A nanobody against an acyl carrier protein, change by change

The target is an acyl carrier protein from Actinomycetes, possibly one domain of a longer chain, and the binder is a nanobody.

Target sequence: MEREEVVTALEKALTEVLDQPVHDLKGDTRLFEDLHLDSTTALETLMALEDTIGLEVDPEELDADDFETVDKFTDFVLKAKA

Starting nanobody, the first reference: QVQLVESGGGLVRTGGSLRLSCAASGSPSDILFFKWYRQAPGLQREWIATIFGPGYPKYASSVEGRFTGSRENEETVYLYLNNLEPEDTAVYYCEVLDIGPLENYWGQGTQVTVSS

Backbone model:
Amino acid sequence: MEREEVVTALEKALTEVLDQPVHDLKGDTRLFEDLHLDSTTALETLMALEDTIGLEVDPEELDADDFETVDKFTDFVLKAKA
Amino acid sequence: QVQLVESGGGLVRTGGSLRLSCAASGSPSDILFFKWYRQAPGLQREWIATIFGPGYPKYASSVEGRFTGSRENEETVYLYLNNLEPEDTAVYYCEVLDIGPLENYWGQGTQVTVSS
Repeated sequence: MEREEVVTALEKALTEVLDQPVHDLKGDTRLFEDLHLDSTTALETLMALEDTIGLEVDPEELDADDFETVDKFTDFVLKAKA
Repeated sequence: QVQLVESGGGLVRTGGSLRLSCAASGSPSDILFFKWYRQAPGLQREWIATIFGPGYPKYASSVEGRFTGSRENEETVYLYLNNLEPEDTAVYYCEVLDIGPLENYWGQGTQVTVSS
């Protein structure tokens, strides 16, 4: 799976979870500070990605760095899909 | 500053049960997950469970079916240890991720000892 595909899936998931359009995410966009996610919407986003792209989150490896920015989160998703 | 306190450990016979708790104090803003780990003497720390913010638990295969995590409230989770075996003897630690500061916090641990 390519990085661009992950970002597109993330935009779609966030659009559904936040009930507002999310597009053109930059790699340095901060998930919590810039997109205003909270613990509930972050979990809902992970669940949406499990449903749409078959993301299998490794609950052992999940860490704060994975949620810092779109780039960090994309790296996390690509690692989980490898 | 968030501070974590684990409790509920103790000495129990094989087949027994314990309830561990992890309580976060210091006014965490929003906890994304609680994680449970354990470390036996001479061994590496082992991840055993993650409980996501609204109470969605995941378990390591070594404890699945025997251990159950639950969220009591925003600042407290429990880990129910059932059908304990001597191999479960370890110090049990919790970790939280508070998304406000986007920082991880760890507790001091609680000892579980399972005798034959």

Every structure and every binding outcome described here was computed by a structure prediction model, not measured in a laboratory. Residues are numbered in order along each chain.

The first variant carried four changes: aspartate 30 to methionine in CDR1, threonine 50 to lysine and proline 54 to alanine in CDR2, and isoleucine 99 to valine in CDR3. In the reference, the binder's Asp30 hydrogen-bonded to the target's Ser39, through both its side chain and its backbone, although it also sat near the like charge of the target's Asp38. Thr50 hydrogen-bonded to the backbone of the target's Pro59, Pro54 rested on the target's Leu43, and Ile99 lay against the target's Phe32 and Asp38. Predicted binding was far weaker, and the reference stayed. The model found no placement it trusted, so there were no new contacts to read. Methionine's uncharged side chain could not replace aspartate's hydrogen bonds, which may have contributed, but four changes came together.

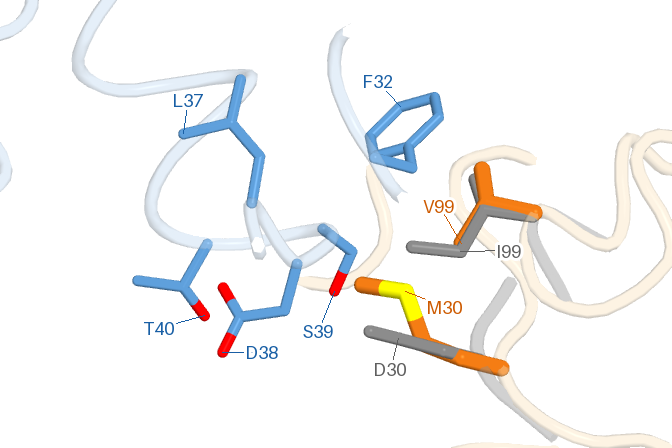
Aspartate 30 to methionine and isoleucine 99 to valine, with the variant laid onto the earlier design's pose, near the target's Phe32, Leu37, Asp38, Ser39 and Thr40; the old side chains are gray, the new ones orange and the target's residues blue. The close-ups each come from a single predicted structure, whose polar contacts are dashed; some don't hold up in repeat predictions, and the text doesn't count them.

The second variant combined leucine 32 to isoleucine in CDR1, tyrosine 56 to leucine in CDR2 and glutamate 95 to serine in CDR3. The binder's Leu32 had touched the target's Ser39 and Phe67, Tyr56 had covered the target's Leu43, and Glu95 had sat near the like charge of the target's Asp63. The variant was predicted to bind worse, and the reference was kept. Ile32 now met the target's Phe32 and Ser39 but no longer Phe67, while Leu56 and Ser95 held no steady contact. The binder's Leu102 also let go of the target's Ala64. The loss of nonpolar contact probably outweighed any relief from removing Glu95's charge.

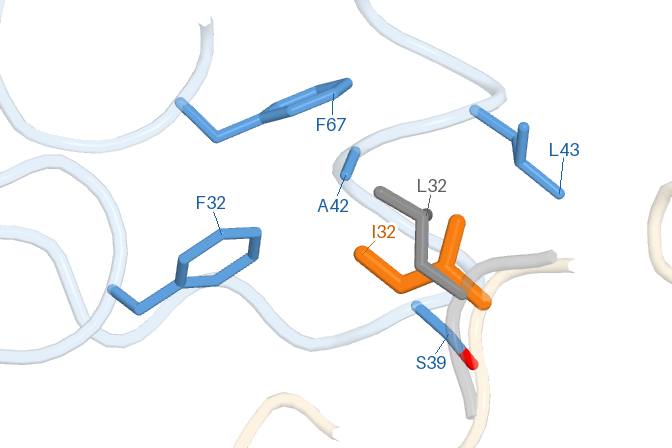
Leucine 32 to isoleucine, near the target's Phe32, Ser39, Ala42, Leu43 and Phe67.

The third variant had one change, glutamate 103 to lysine in CDR3. Glu103 had no steady contact with the target. The calculation put the variant about level with the reference, which was retained. Lys103 made no steady contact either, so reversing the charge here probably mattered little because the side chain was not engaged.

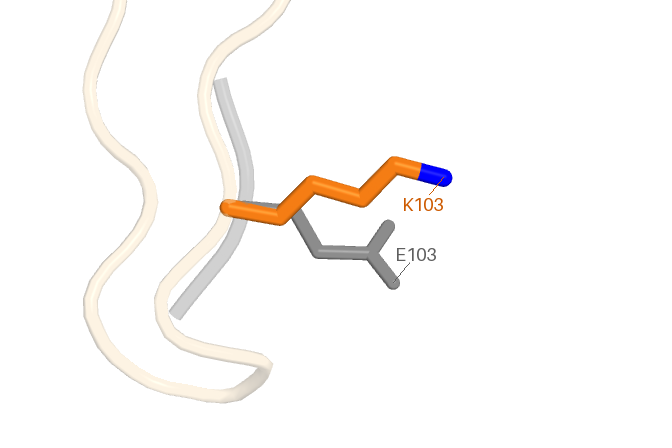
Glutamate 103 to lysine, with no target residue close enough to be drawn.

Next came leucine 32 to tryptophan in CDR1, threonine 50 to asparagine and phenylalanine 52 to isoleucine in CDR2, and isoleucine 99 to glutamine in CDR3. Leu32, Thr50 and Ile99 had the contacts already described, and the binder's Phe52 had rested on the target's Leu43 and Leu62. This variant was strongly disfavored by the calculation, and the reference did not change. Again the model reached no trustworthy placement. Polar glutamine may have suited the surroundings of the target's Phe32 less well than isoleucine, but the separate effects cannot be told apart.

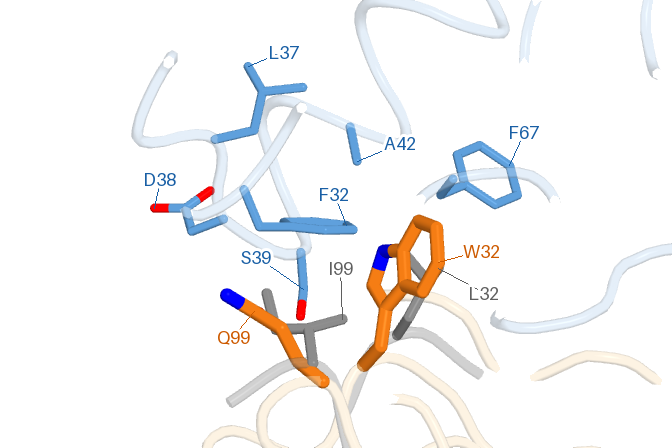
Leucine 32 to tryptophan and isoleucine 99 to glutamine, near the target's Phe32, Leu37, Asp38, Ser39, Ala42 and Phe67.

Another single change turned asparagine 104 to glutamine in CDR3. Asn104 had hydrogen-bonded to the target's Asp63. Predicted binding was essentially unchanged, and the reference stayed in place. Gln104 hydrogen-bonded instead to the backbone of the target's Ala64 and rested on that residue, while the binder's Glu95 no longer sat close to Asp63. The longer side chain, still polar, seems to have exchanged one hydrogen bond for another.

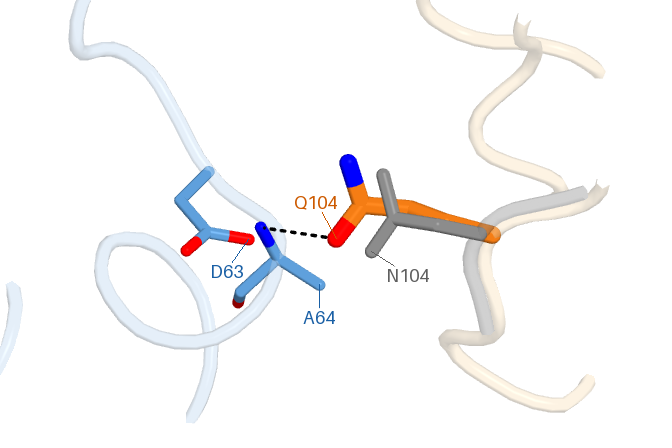
Asparagine 104 to glutamine, near the target's Asp63 and Ala64.

The sixth variant joined leucine 32 to phenylalanine in CDR1, glycine 53 to valine and lysine 58 to glycine in CDR2, and isoleucine 99 to valine in CDR3. Leu32 had touched the target's Ser39 and Phe67, Lys58 had lain along the target's Pro59, and Ile99 had met the target's Phe32 and Asp38; Gly53 had no steady contact. The variant was predicted to bind better, and all four changes passed into the new reference. Phe32 of the binder kept both of leucine's contacts and added the target's Ala42 and Leu43. Val99 met the target's Phe32 and Ser39, Gly58 only grazed Pro59, and Val53 remained without steady contact. The binder's Phe33 and Tyr56 lost their contacts with the target's Leu62 and Leu43. The larger, aromatic side chain at position 32 is a likely contributor, though the group does not prove it.

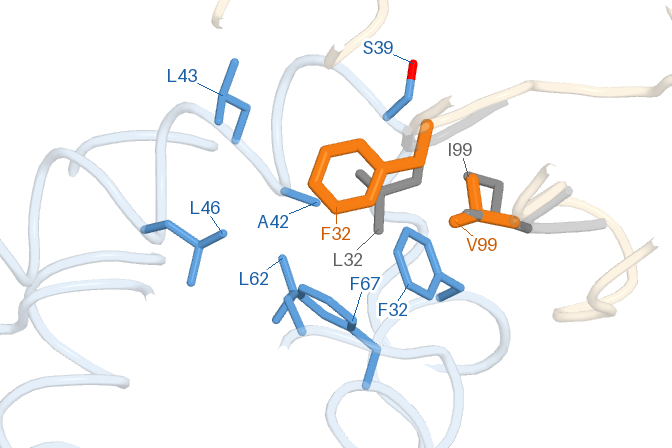
Leucine 32 to phenylalanine and isoleucine 99 to valine, near the target's Phe32, Ser39, Ala42, Leu43, Leu46, Leu62 and Phe67.

From this reference, a variant changed lysine 35 to tryptophan in CDR1, threonine 50 to leucine in CDR2 and leucine 102 to valine in CDR3. The binder's Lys35 had hydrogen-bonded to the backbone of the target's Glu60 and Leu62, Thr50 to that of Pro59, and Leu102 had lain against the target's Phe32, Ala64, Phe67 and Glu68. Binding was predicted to be far weaker, so none of these changes was kept. The binder sat differently on the target: Trp35 met Phe32, Asp38 and Ser39, Leu50 met Phe32 and Ala64, and Val102 met Leu43. Nonpolar leucine could not replace threonine's side-chain hydrogen bond, one possible reason among three changes.

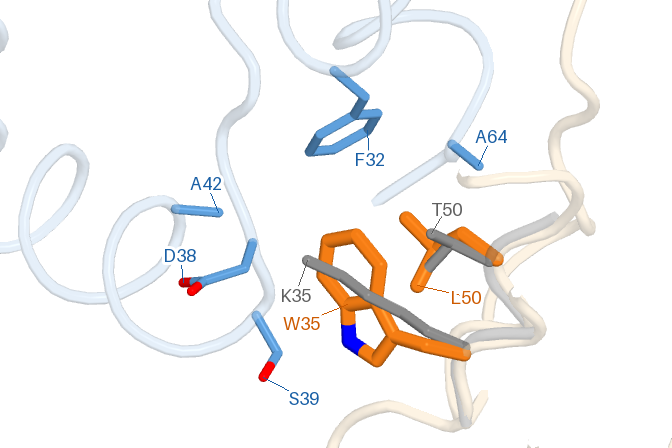
Lysine 35 to tryptophan and threonine 50 to leucine, with the old binder laid onto the new pose, near the target's Phe32, Asp38, Ser39, Ala42 and Ala64.

The following variant altered CDR3 alone: leucine 97 to valine, leucine 102 to tyrosine and asparagine 104 to phenylalanine. Leu97 had rested on the target's Ala64, Leu102 had its four contacts, and Asn104 had its hydrogen bond to Asp63. The calculation rated this variant far worse, and the reference held. Val97 still met Ala64. Tyr102 lost Phe67 but kept the other three contacts and hydrogen-bonded to the backbone of Ala64 and Glu68. Phe104 lay on Ala64, and the binder's Phe32 and Phe33 gained contacts. Such a full set of contacts does not explain the size of the drop; the bulk of two new aromatic rings may have strained the fit.

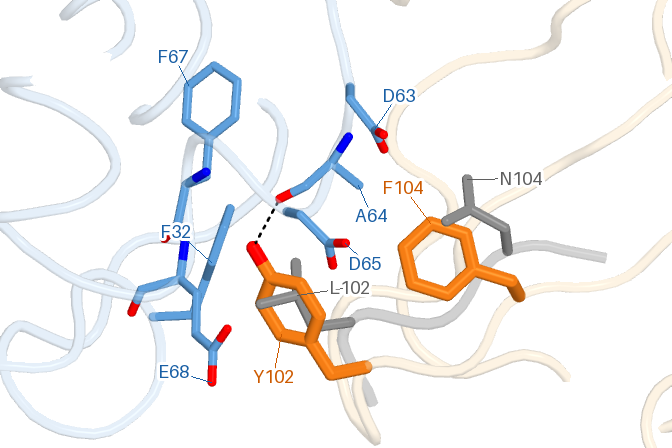
Leucine 102 to tyrosine and asparagine 104 to phenylalanine, near the target's Phe32, Asp63, Ala64, Asp65, Phe67 and Glu68.

Phenylalanine 32 to tryptophan in CDR1, phenylalanine 52 to leucine in CDR2 and valine 99 to tyrosine in CDR3 were then made together. The binder's Phe32 had touched the target's Ser39, Ala42, Leu43 and Phe67, Phe52 had touched Leu62, and Val99 had touched Phe32 and Ser39. Predicted binding fell by a large margin, leaving the reference as it was. Trp32 no longer reached Leu43, Leu52 kept Leu62, and Tyr99 met the target's Phe32, Leu37 and Asp38. Elsewhere, Leu102 lost Phe67 and Asn104 lost its bond to Asp63. The extra size at positions 32 and 99 may have disturbed neighboring contacts.

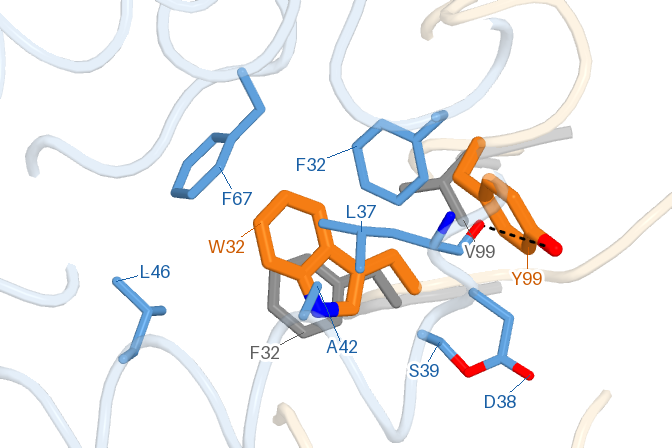
Phenylalanine 32 to tryptophan and valine 99 to tyrosine, near the target's Phe32, Leu37, Asp38, Ser39, Ala42, Leu46 and Phe67.

A single change in CDR2 followed, proline 54 to asparagine. Pro54 had rested on the target's Leu43. The variant was favored by the calculation, and asparagine 54 was carried forward in the new reference. Asn54 still met Leu43, while the neighboring Phe52 gained the target's Pro59 and Val53 gained Ser39 and Leu43. Since position 54 kept the same contact, the benefit may have come through these neighbors.

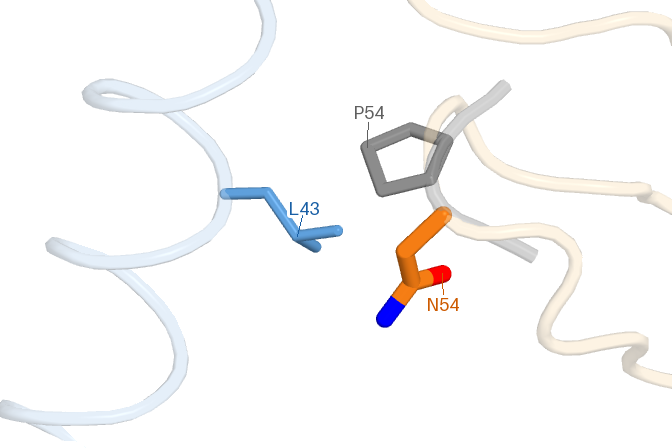
Proline 54 to asparagine, near the target's Leu43.

Proline 57 to valine, also in CDR2, was tried alone. Pro57 had no steady contact with the target. Binding was predicted to be about the same, and the reference kept its proline. Val57 made no steady contact either, which fits a position with little direct part in binding.

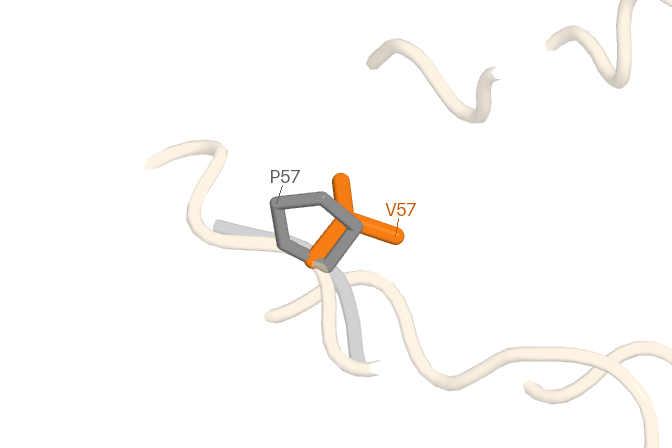
Proline 57 to valine, with no target residue close enough to be drawn.

Lysine 35 to valine in CDR1 was the next single change. Lys35 had hydrogen-bonded to the backbone of the target's Glu60 and Leu62. The variant was predicted to bind far worse, and lysine was retained. Val35 only grazed the target's Ser39, and the whole binder took a different pose. Valine has no polar group with which to remake lysine's bonds, the likeliest reason for the loss.

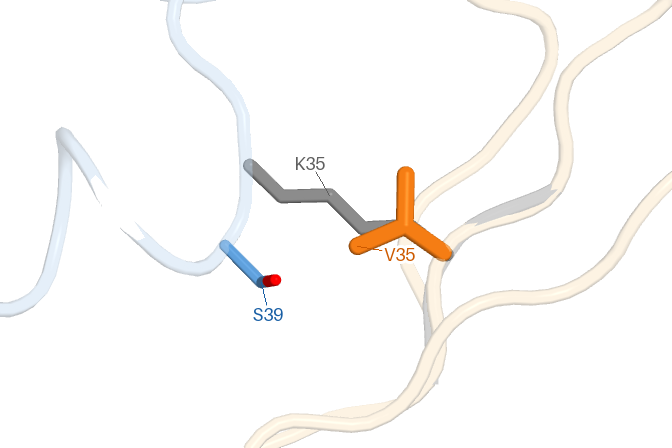
Lysine 35 to valine, with the old binder laid onto the new pose, near the target's Ser39.

The same lysine 35 to valine was then combined with two CDR2 changes, threonine 50 to methionine and valine 53 to leucine. Thr50 had bonded to the backbone of the target's Pro59, and Val53 had rested on Ser39 and Leu43. Predicted binding was again far weaker, and the reference was unaltered. No reliable placement emerged. The loss of Lys35 could account for this result by itself, so it says little about methionine 50 or leucine 53.

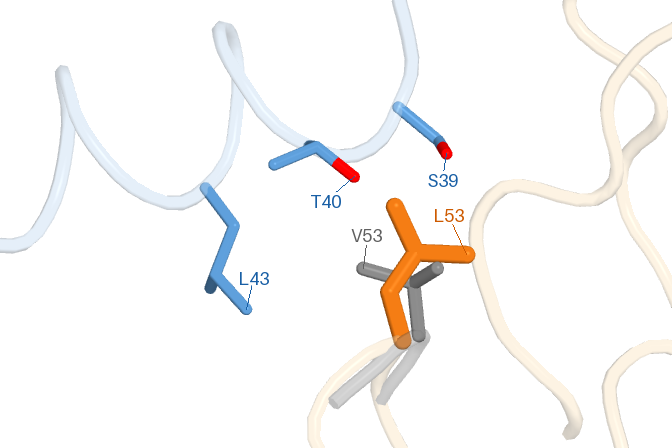
Valine 53 to leucine, with the variant laid onto the earlier design's pose, near the target's Ser39, Thr40 and Leu43.

Three CDR1 changes came next: aspartate 30 to leucine, isoleucine 31 to leucine and phenylalanine 33 to tryptophan. Asp30 had hydrogen-bonded to the target's Ser39, Ile31 had only brushed Ser39, and Phe33 had lain against Asp63. The calculation strongly disfavored the variant, and it was set aside. Leu30 touched Asp38 and kept only a backbone hydrogen bond to Ser39; Leu31 still just brushed Ser39, and Trp33 moved to Leu62. The binder's Phe32 lost Leu62, and Asn104 lost its bond to Asp63. Leucine's inability to make aspartate's side-chain hydrogen bond is a plausible cause, though not an isolated one.

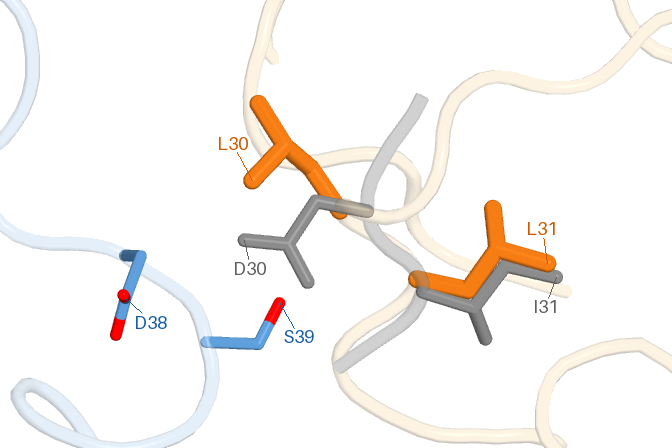
Aspartate 30 to leucine and isoleucine 31 to leucine, near the target's Asp38 and Ser39.

Another variant changed aspartate 30 to lysine in CDR1, glycine 58 to asparagine in CDR2, and leucine 97 to phenylalanine and leucine 102 to isoleucine in CDR3. Asp30 had its bonds to the target's Ser39, Gly58 grazed Pro59, Leu97 rested on Ala64, and Leu102 covered Phe32, Ala64, Phe67 and Glu68. Binding was predicted to be much weaker, and the reference remained. Lys30 only skimmed Ser39, despite a charge opposite to that of the nearby Asp38. Asn58 rested on Pro59, Phe97 met Ala64 and Phe67, but Ile102 kept only Phe32. The reduced nonpolar contact at position 102 may have added to the loss.

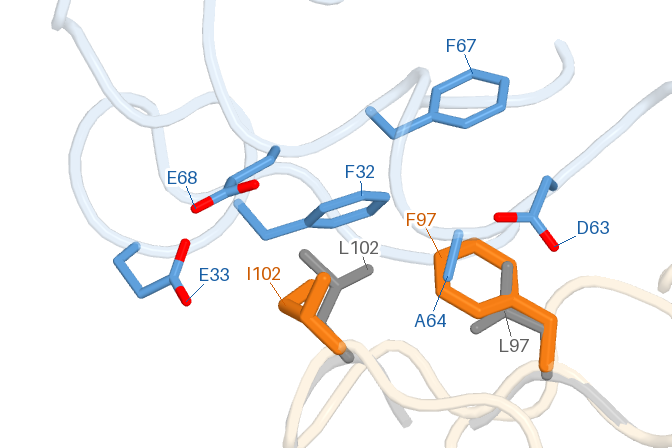
Leucine 102 to isoleucine and leucine 97 to phenylalanine, near the target's Phe32, Glu33, Asp63, Ala64, Phe67 and Glu68.

The next variant brought together proline 28 to isoleucine and phenylalanine 33 to serine in CDR1, and phenylalanine 52 to tyrosine in CDR2. Pro28 had no steady contact, Phe33 lay against the target's Asp63, and Phe52 touched Leu43, Pro59 and Leu62. Predicted binding was stronger, and all three changes entered the reference. Ile28 and Ser33 made no steady contact, and Tyr52 kept only Leu43. Elsewhere, the binder's Phe32 gained the target's Leu46, Lys35 gained a hydrogen bond to the backbone of Glu61, and Leu97 gained Phe67. Removing a nonpolar ring from beside charged Asp63 may have helped, but the three changes were not separated.

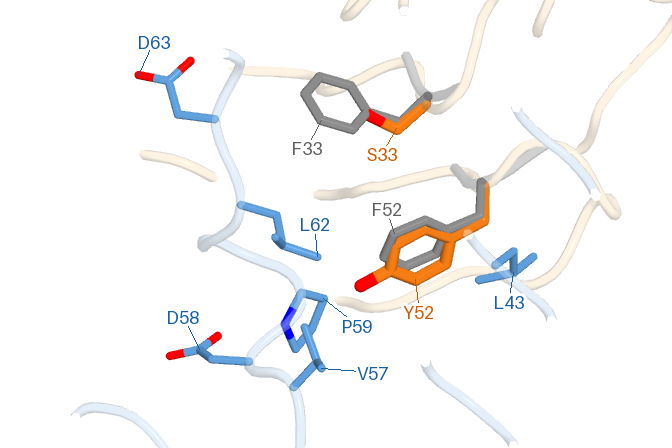
Phenylalanine 52 to tyrosine and phenylalanine 33 to serine, near the target's Leu43, Val57, Asp58, Pro59, Leu62 and Asp63.

Phenylalanine 32 to leucine was then tested alone in CDR1. The binder's Phe32 had touched the target's Ser39, Ala42, Leu43, Leu46, Leu62 and Phe67. The variant was predicted to bind far worse, and phenylalanine stayed. Leu32 lost Ala42 and Leu46. Lys35 also lost its bond to the backbone of Glu61, Leu97 exchanged Phe67 for Leu62, and Leu102 lost Ala64. Leucine, smaller and not aromatic, probably filled this nonpolar site less completely.

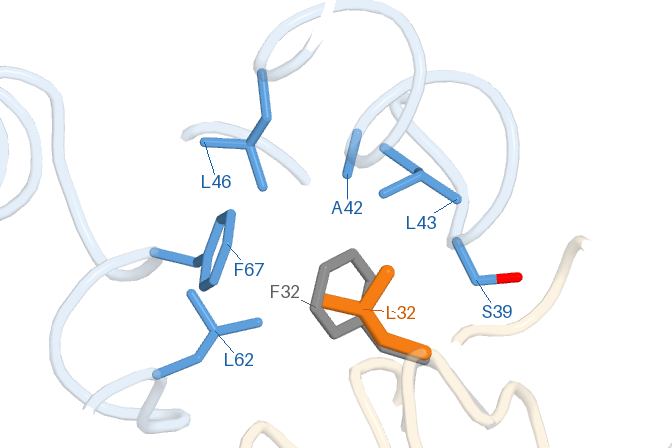
Phenylalanine 32 to leucine, near the target's Ser39, Ala42, Leu43, Leu46, Leu62 and Phe67.

The overall best was therefore the reference that entered that comparison. It differed from the starting nanobody by isoleucine 28, phenylalanine 32, serine 33, tyrosine 52, valine 53, asparagine 54, glycine 58 and valine 99, and its predicted binding was far stronger than the start's.

Best nanobody sequence: QVQLVESGGGLVRTGGSLRLSCAASGSISDIFSFKWYRQAPGLQREWIATIYVNGYPGYASSVEGRFTGSRENEETVYLYLNNLEPEDTAVYYCEVLDVGPLENYWGQGTQVTVSS

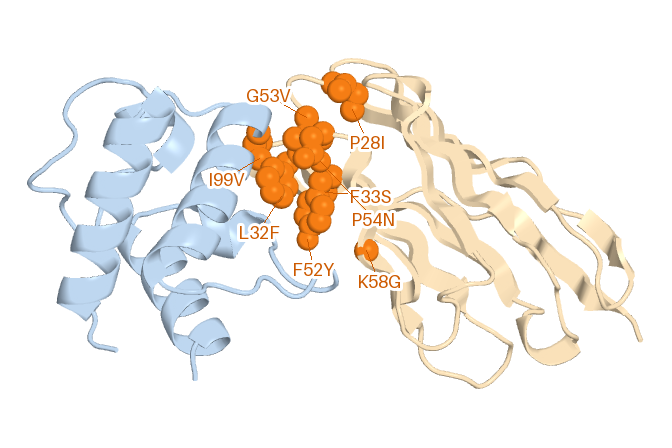
The whole final complex, with the target pale blue, the binder pale orange and the side chains that differ from the start shown as orange spheres.

The predictions favor a binder that fills the target's nonpolar patch, formed by Phe32, Ala42, Leu43, Leu46, Leu62, Ala64 and Phe67, and also hydrogen-bonds along its edge. Position 32 of the binder carries much of the first task and favors phenylalanine. Leucine alone was far worse there, and isoleucine and tryptophan appeared only in weaker groups. Position 35 carries much of the second and favors lysine, which reaches the backbone of Glu60, Glu61 and Leu62; valine alone was enough to upset the pose.

Other positions call for more caution. Asp30 and Thr50 appear worth keeping for their hydrogen bonds, and Leu97 and Leu102 for their nonpolar contacts. Every variant that replaced any of them was far weaker in prediction, but none was tested alone. At position 52, tyrosine came with a gain, while isoleucine and leucine came with losses. At position 99, valine appeared in both a better and a far worse group, and glutamine and tyrosine only in far worse ones. Asparagine at position 54 was favored over proline in a direct comparison.

At position 104, glutamine served about as well as asparagine, whereas phenylalanine appeared in a far weaker group. Positions 57 and 103, which lacked steady contact, tolerated the single changes tried. The main things to avoid are losing the lysine at 35, shrinking the aromatic side chain at 32, and assuming that more bulk or more contacts must mean stronger predicted binding.